A binder for this HicB family antitoxin from Chloroflexota faced a mixed chemical problem. The site combined an exposed strand, offering backbone hydrogen bonds and hydrophobic side chains, with a helix where acidic residues lay beside aromatic ones. Any nonpolar surface had to be covered without leaving buried polar groups unpaired.

Target sequence: MTTTEETAPPRTEPHDPMDDPEIAARVAEYLELPYTISLVYDTSGGPPAWVVWVEELPGCISQGDTAEEATEMIREAMELWIGGHIEEGWEVPPPKDRFTEHSGKFQVRLPVGLHGRLAAVAEDEGVSLNQLVTAILAEGVGWRPAGERKRKRSRT

Starting minibinder, 89 residues: SEEEDEELIKIIKRIVKYAKKRGFRFKNPKGVAKAVLKRAEEDAKGLPPKLKEFAEELIEKAKKEPTQSTVLELAAALQRFAPRLEQLQ

Computed backbone of the complex, before any changes:
Amino acid sequence: MTTTEETAPPRTEPHDPMDDPEIAARVAEYLELPYTISLVYDTSGGPPAWVVWVEELPGCISQGDTAEEATEMIREAMELWIGGHIEEGWEVPPPKDRFTEHSGKFQVRLPVGLHGRLAAVAEDEGVSLNQLVTAILAEGVGWRPAGERKRKRSRT
Amino acid sequence: SEEEDEELIKIIKRIVKYAKKRGFRFKNPKGVAKAVLKRAEEDAKGLPPKLKEFAEELIEKAKKEPTQSTVLELAAALQRFAPRLEQLQ
Repeated sequence: MTTTEETAPPRTEPHDPMDDPEIAARVAEYLELPYTISLVYDTSGGPPAWVVWVEELPGCISQGDTAEEATEMIREAMELWIGGHIEEGWEVPPPKDRFTEHSGKFQVRLPVGLHGRLAAVAEDEGVSLNQLVTAILAEGVGWRPAGERKRKRSRT
Repeated sequence: SEEEDEELIKIIKRIVKYAKKRGFRFKNPKGVAKAVLKRAEEDAKGLPPKLKEFAEELIEKAKKEPTQSTVLELAAALQRFAPRLEQLQ
């Protein structure tokens, strides 16, 4: 009998729920759902930063130096939040039906070069510009403002 | 029950240990503290006595010193407050 002050399960250190492939797969499914990501530029606490959180997942919050980084960082927070809940057998709240409060229409200003590239890609794929943009936004909710990258699997 | 609520407090502390082990850090905890405190103060109003006392302690710590540790603990606590409140309704 030598349980230490580290009250973790019968291991010497807590484990990462994402190391379990079944939990990781379920988390990936949740990450594709249309959760509401809120983003605020905060200058009140020292160096300015983008604070980001998931409305439906209380305490799921992070930040980044740019909006793009904040969007990447909130996925890590979501993995912790959702993975931990699945491991404990707790319910993960589904996204709220907030989209009934919006018209589905909004305007964006794009750099001319990006607009042209989107139009060319849409033509090449045989879809409308609106269909292409809708697909990209749906896939990337909470991710992929202009700029970067490749990603998650390639960071070794 | 109070026994369930005491167990939730232990779970919250376990979540904090896991997040720390994984290296989860806020770049600027002070900036995050405002959002976390706002939600925690709202949730605390409806919590049962044991959890409410715990929430108020965490809120006071984060208001007084919004550090990585105090803000992380409060954010972790929020994960359990909302389900508990929903259970009471």

All structures and binding effects here were computed, and would need confirming by experiment. Each mutant was made from the template, meaning the best design up to that point, and compared with it. Swapped residues always belonged to the binder.

## Mutant 1: positions 26 and 32

The first mutant had arginine in place of Phe26, in a loop, and asparagine in place of Val32, in helix 2. Both old residues rested on the target's strand at Ile61, with Phe26 also reaching its Ser62 and Val32 its Gln63. If tested, the pair was expected to fall far behind the template. No reliable binding pose emerged, probably because polar groups covered the strand poorly, though neither swap was isolated.

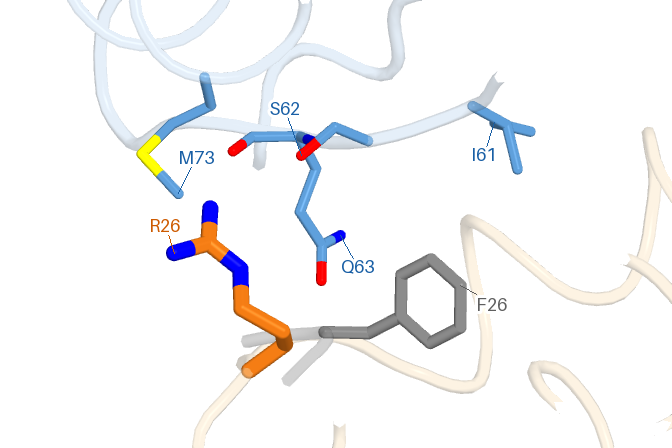
Arginine (orange) in place of Phe26 (gray), laid onto the template's pose beside target Ile61, Ser62, Gln63 and Met73 (blue). The close-ups each come from a single predicted structure, whose polar contacts are dashed; the text follows the consensus of the predictions, so the two can differ.

## Mutant 2: position 79

Glycine went in place of Gln79, a helix 4 residue lying against target Trp81 and His85. Predicted binding improved, and this mutant became the template. The backbone of Gly79 hydrogen-bonded to target His85 and to the backbone of target Pro58. Removing the side chain probably let the helix approach more closely.

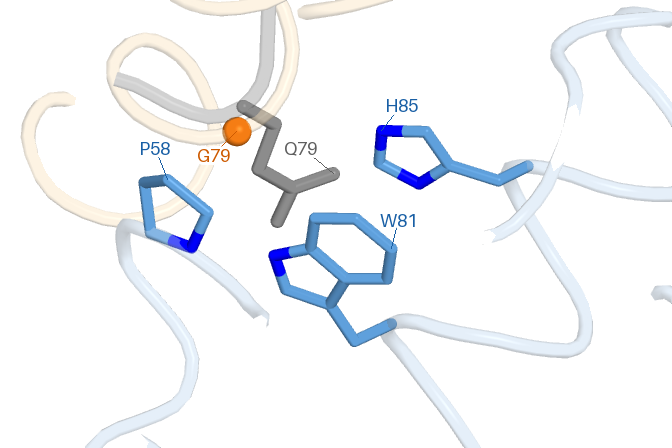
Glycine in place of Gln79, with target Pro58, Trp81 and His85.

## Mutant 3: positions 26 and 80

Glycine in place of Phe26, which covered the target's strand, came with asparagine in place of Arg80, which from helix 4 hydrogen-bonded to target His85 and paired with target Glu88. The modelled interaction suffered severely. The binder could not be placed with confidence. Loss of the ring at 26 was again a suspect, although the lost salt bridge may have contributed.

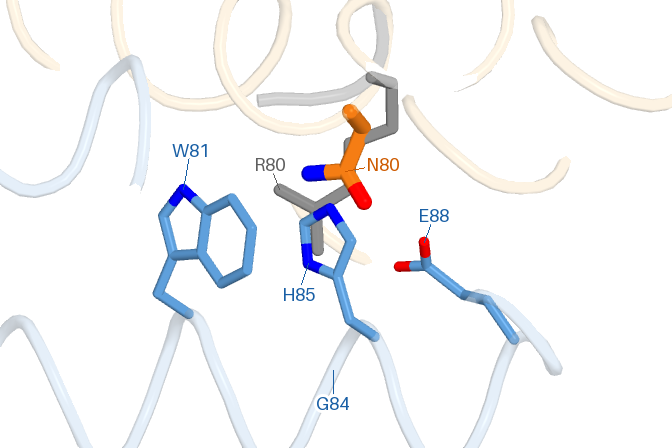
Asparagine in place of Arg80, laid onto the template's pose near target Trp81, His85 and Glu88.

## Mutant 4: position 32

Isoleucine stood in place of Val32, which touched target Ile61 and Gln63. In a test, it was expected to come out level with the template. The longer side chain also reached target Val51 and Ser62, but the extra contact apparently added little, and valine stayed.

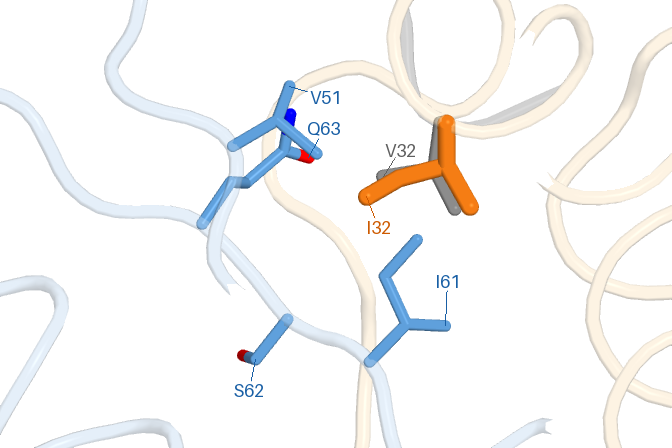
Isoleucine in place of Val32, with target Val51, Ile61, Ser62 and Gln63.

## Mutant 5: position 27

Histidine went in place of Lys27, a loop residue forming salt bridges with target Asp65 and Glu69. Computed binding was impaired. The backbone hydrogen bond to target Gln63 survived, but the salt bridges vanished. A shorter, mostly neutral side chain probably suited this acidic patch less well.

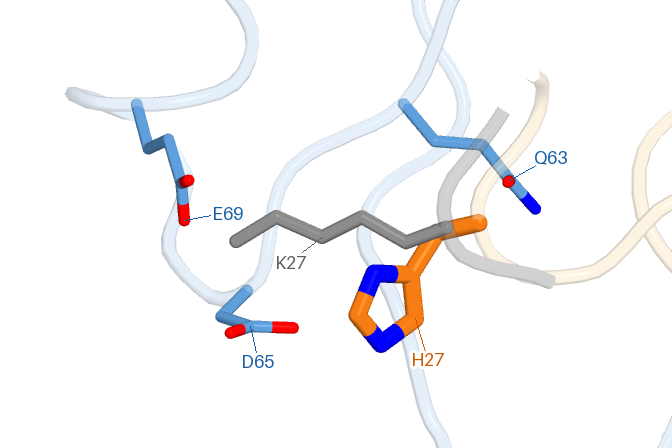
Histidine in place of Lys27, with target Gln63, Asp65 and Glu69.

## Mutant 6: positions 14 and 34

This mutant had leucine in place of Arg14, which met target Pro14 from helix 1, and asparagine in place of Lys34, which grazed target Asp42 and Ser44 from helix 2. The predicted interaction suffered greatly. Leu14 only brushed the proline, while Asn34 hydrogen-bonded to the serine. These contacts did not explain so large a drop, but losing positive charge near an acidic target may have mattered.

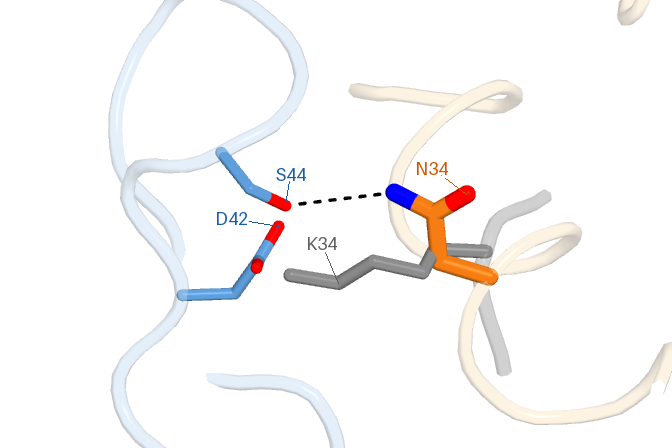
Asparagine in place of Lys34, with target Asp42 and Ser44.

## Mutant 7: positions 15 and 35

Arginine in place of Ile15, in helix 1, accompanied isoleucine in place of Ala35, in helix 2. Ile15 scarcely reached target Gly84 and Glu88, and Ala35 only grazed target Ile61. If tested, the mutant was expected to come out ahead, and it became the template. Arg15 formed salt bridges with target Glu87 and Glu88, while Ile35 settled against target Trp53 and Ile61. Charge pairing, fuller hydrophobic packing or both could have supplied the gain.

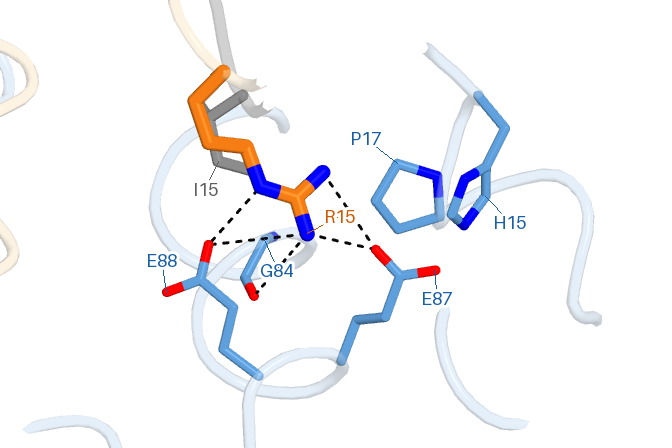
Arginine in place of Ile15, with target Gly84, Glu87 and Glu88.

## Mutant 8: positions 18 and 83

Valine went in place of Tyr18, which lay along target Pro14, His15 and Asp16 from helix 1, and histidine in place of Pro83, which met target Trp90 from helix 4. Predicted binding improved, and both swaps entered the template. Val18 still touched target Pro14 and Asp16, and His83 both contacted and hydrogen-bonded to the tryptophan. That bond may have helped, but its effect was not separated from the other changes.

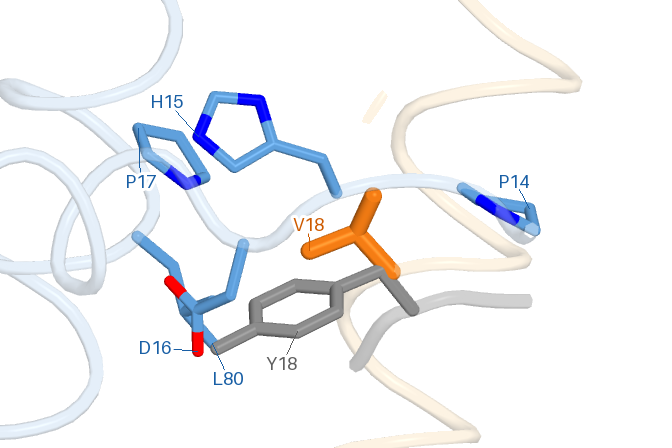
Valine in place of Tyr18, with target Pro14, His15 and Asp16.

## Mutant 9: positions 14 and 26

Glutamate in place of Arg14, which by now had no stable target contact, came with tyrosine in place of Phe26, on target Ile61 and Ser62. The modelled interaction was essentially unaffected, so the template stood. Binder Glu14 touched target Pro14, and Tyr26 kept the strand contacts, suggesting that either aromatic ring served. The tolerated charge reversal also cautioned against blaming mutant 6 simply on the charge at 14.

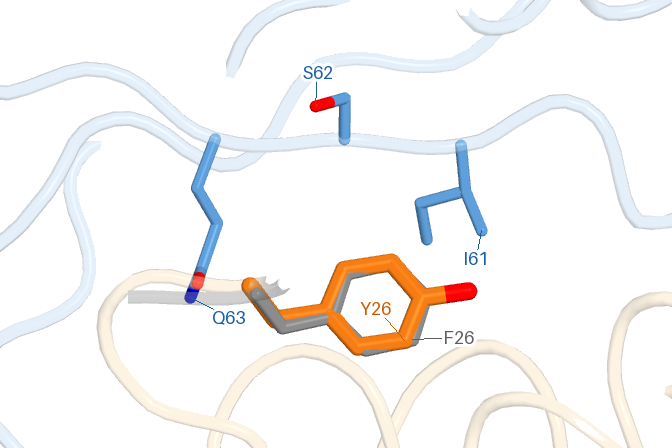
Tyrosine in place of Phe26, with target Ile61, Ser62 and Gln63.

## Mutant 10: positions 7 and 83

Lysine went in place of Glu7, a helix 1 residue without a lasting target partner, and arginine in place of His83, which hydrogen-bonded to target Trp90. A test was expected to put this mutant level with the template, which was retained. Lys7 likewise found no partner. Arg83 lay against the tryptophan without the hydrogen bond, suggesting that the bond was dispensable.

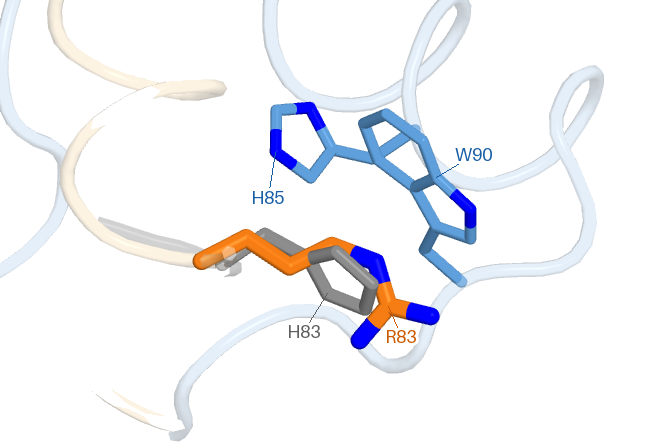
Arginine in place of His83, with target His85 and Trp90.

## Mutant 11: positions 24 and 79

Valine in place of Phe24, a loop residue covering target Glu76, Ala77 and Leu80, came with tyrosine in place of Gly79, whose backbone bonded to target Pro58. Computed binding was badly impaired. Tyr79 kept that bond and added contacts with target Trp81, His85 and Trp90, whereas Val24 hardly reached target Leu80. Lost packing at 24, bulk at 79 or both could have been responsible.

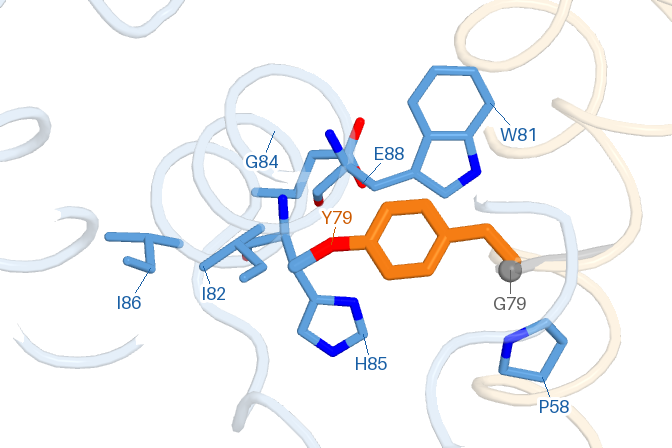
Tyrosine in place of Gly79, with target Pro58, Trp81 and His85.

## Mutant 12: positions 22 and 24

Proline went in place of Arg22, which paired with target Asp16 and Glu79 from helix 1, and leucine in place of Phe24, on the target's helix. The predicted interaction was about unchanged, and neither swap was kept. Leu24 still covered target Ala77 and Leu80. Pro22 lost the salt bridges, but binder Lys21 paired with target Asp16 and new hydrogen bonds appeared elsewhere, perhaps compensating.

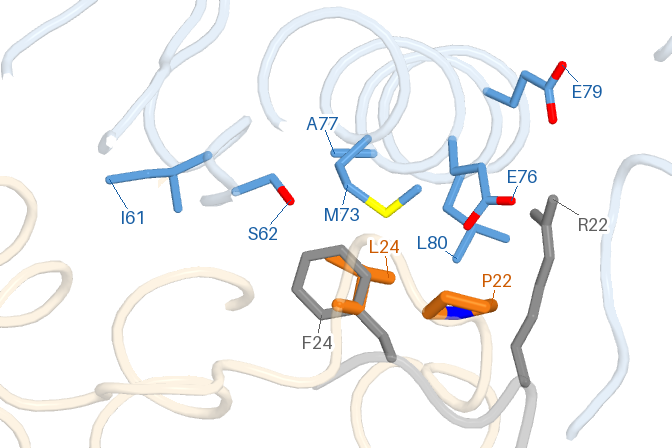
Leucine in place of Phe24 and proline in place of Arg22, with target Met73, Glu76, Ala77, Glu79 and Leu80.

## Mutant 13: positions 18 and 36

Arginine in place of Val18, beside target Pro14 and Asp16, accompanied tryptophan in place of Val36, which touched target Ile61 from helix 2. If tested, the pair was expected to trail the template. Yet Arg18 gained a salt bridge to target Glu87, and Trp36 spread across target Trp53, Pro58, Gly59 and Ile61. Binder Ala82 lost contact with that Pro58, hinting at crowding, but the contacts gave no clear explanation.

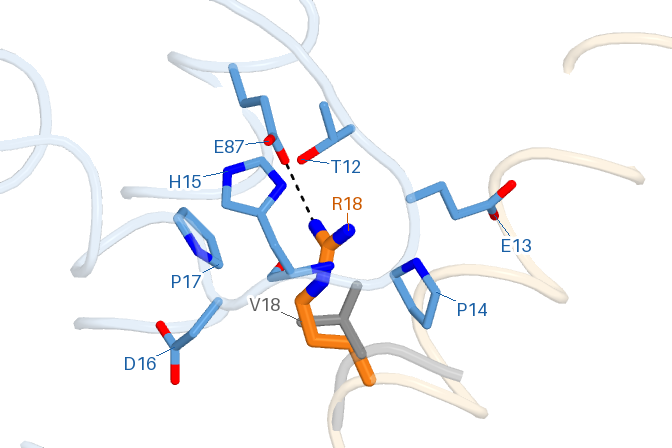
Arginine in place of Val18, with target Pro14, His15, Pro17 and Glu87.

## Mutant 14: positions 22 and 83

Phenylalanine went in place of Arg22, the partner of target Asp16 and Glu79, and methionine in place of His83, the partner of target Trp90. Modelled binding was impaired. Both new side chains made packing contacts, but the salt bridges and hydrogen bond disappeared, and binder Phe24 left target Glu76 and Leu80. Since similar polar losses had been tolerated separately, disturbed packing or a lack of compensation seemed plausible causes.

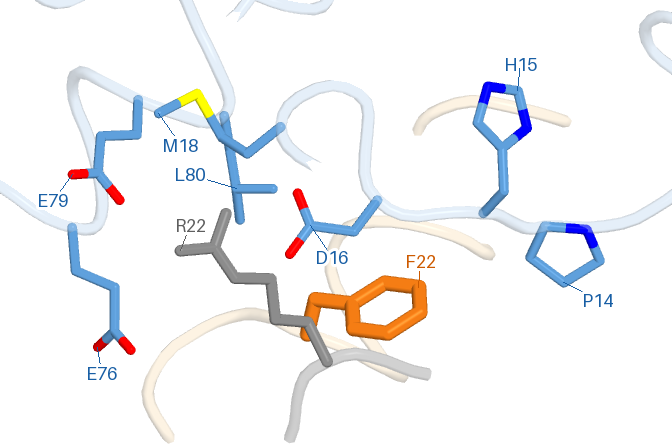
Phenylalanine in place of Arg22, with target His15, Asp16, Glu79 and Leu80.

## Mutant 15: positions 8 and 31

Isoleucine in place of Leu8, which met target Trp90 from helix 1, came with serine in place of Gly31, which skimmed target Asp42, Val51 and Gln63 from helix 2. The computed interaction was largely unaffected, and the template stayed. Ile8 kept the tryptophan contact, and Ser31 hydrogen-bonded to target Asp42, perhaps merely replacing a bond to water.

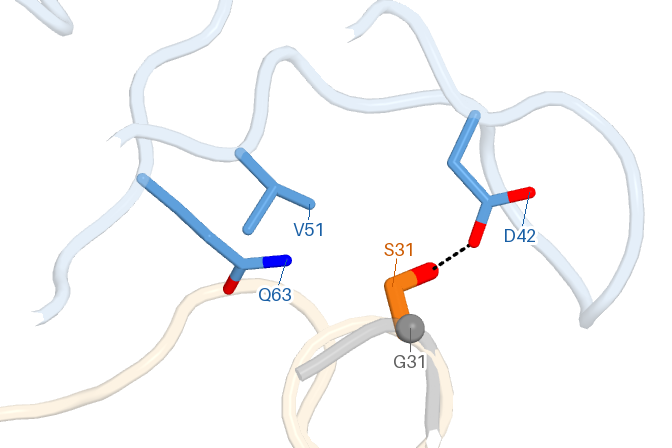
Serine in place of Gly31, with target Asp42, Val51 and Gln63.

## The design and the site

The best design overall was mutant 8, predicted to bind far better than the start. It carried Arg15, Val18, Ile35, Gly79 and His83.

Final sequence: SEEEDEELIKIIKRRVKVAKKRGFRFKNPKGVAKIVLKRAEEDAKGLPPKLKEFAEELIEKAKKEPTQSTVLELAAALGRFAHRLEQLQ

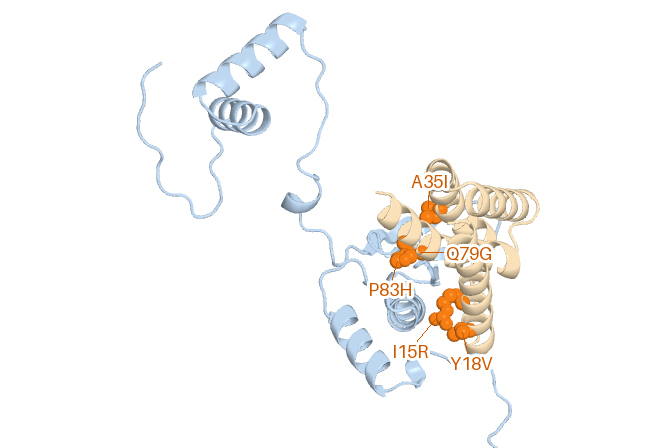
The final complex, with the target pale blue, the binder pale orange and side chains that differ from the start as orange spheres.

The predictions favored hydrophobic cover around target Ile61, from an aromatic ring at binder position 26 and branched aliphatic residues at 32, 35 and 36. Phenylalanine or leucine at binder position 24 suited target Ala77 and Leu80. Positive charge was favored at binder position 27, near target Asp65, and probably at 15, near target Glu87 and Glu88. In binder helix 4, the models preferred glycine at 79, close to the backbone of target Pro58, and accepted histidine or arginine at 83 against target Trp90.

The predictions argued against histidine at 27. With less certainty, because the swaps came in pairs, they also disfavored removing the ring at 26, asparagine at 32 or 34, valine at 24, phenylalanine at 22, and bulky residues at 18, 36 or 79, even where these added contacts.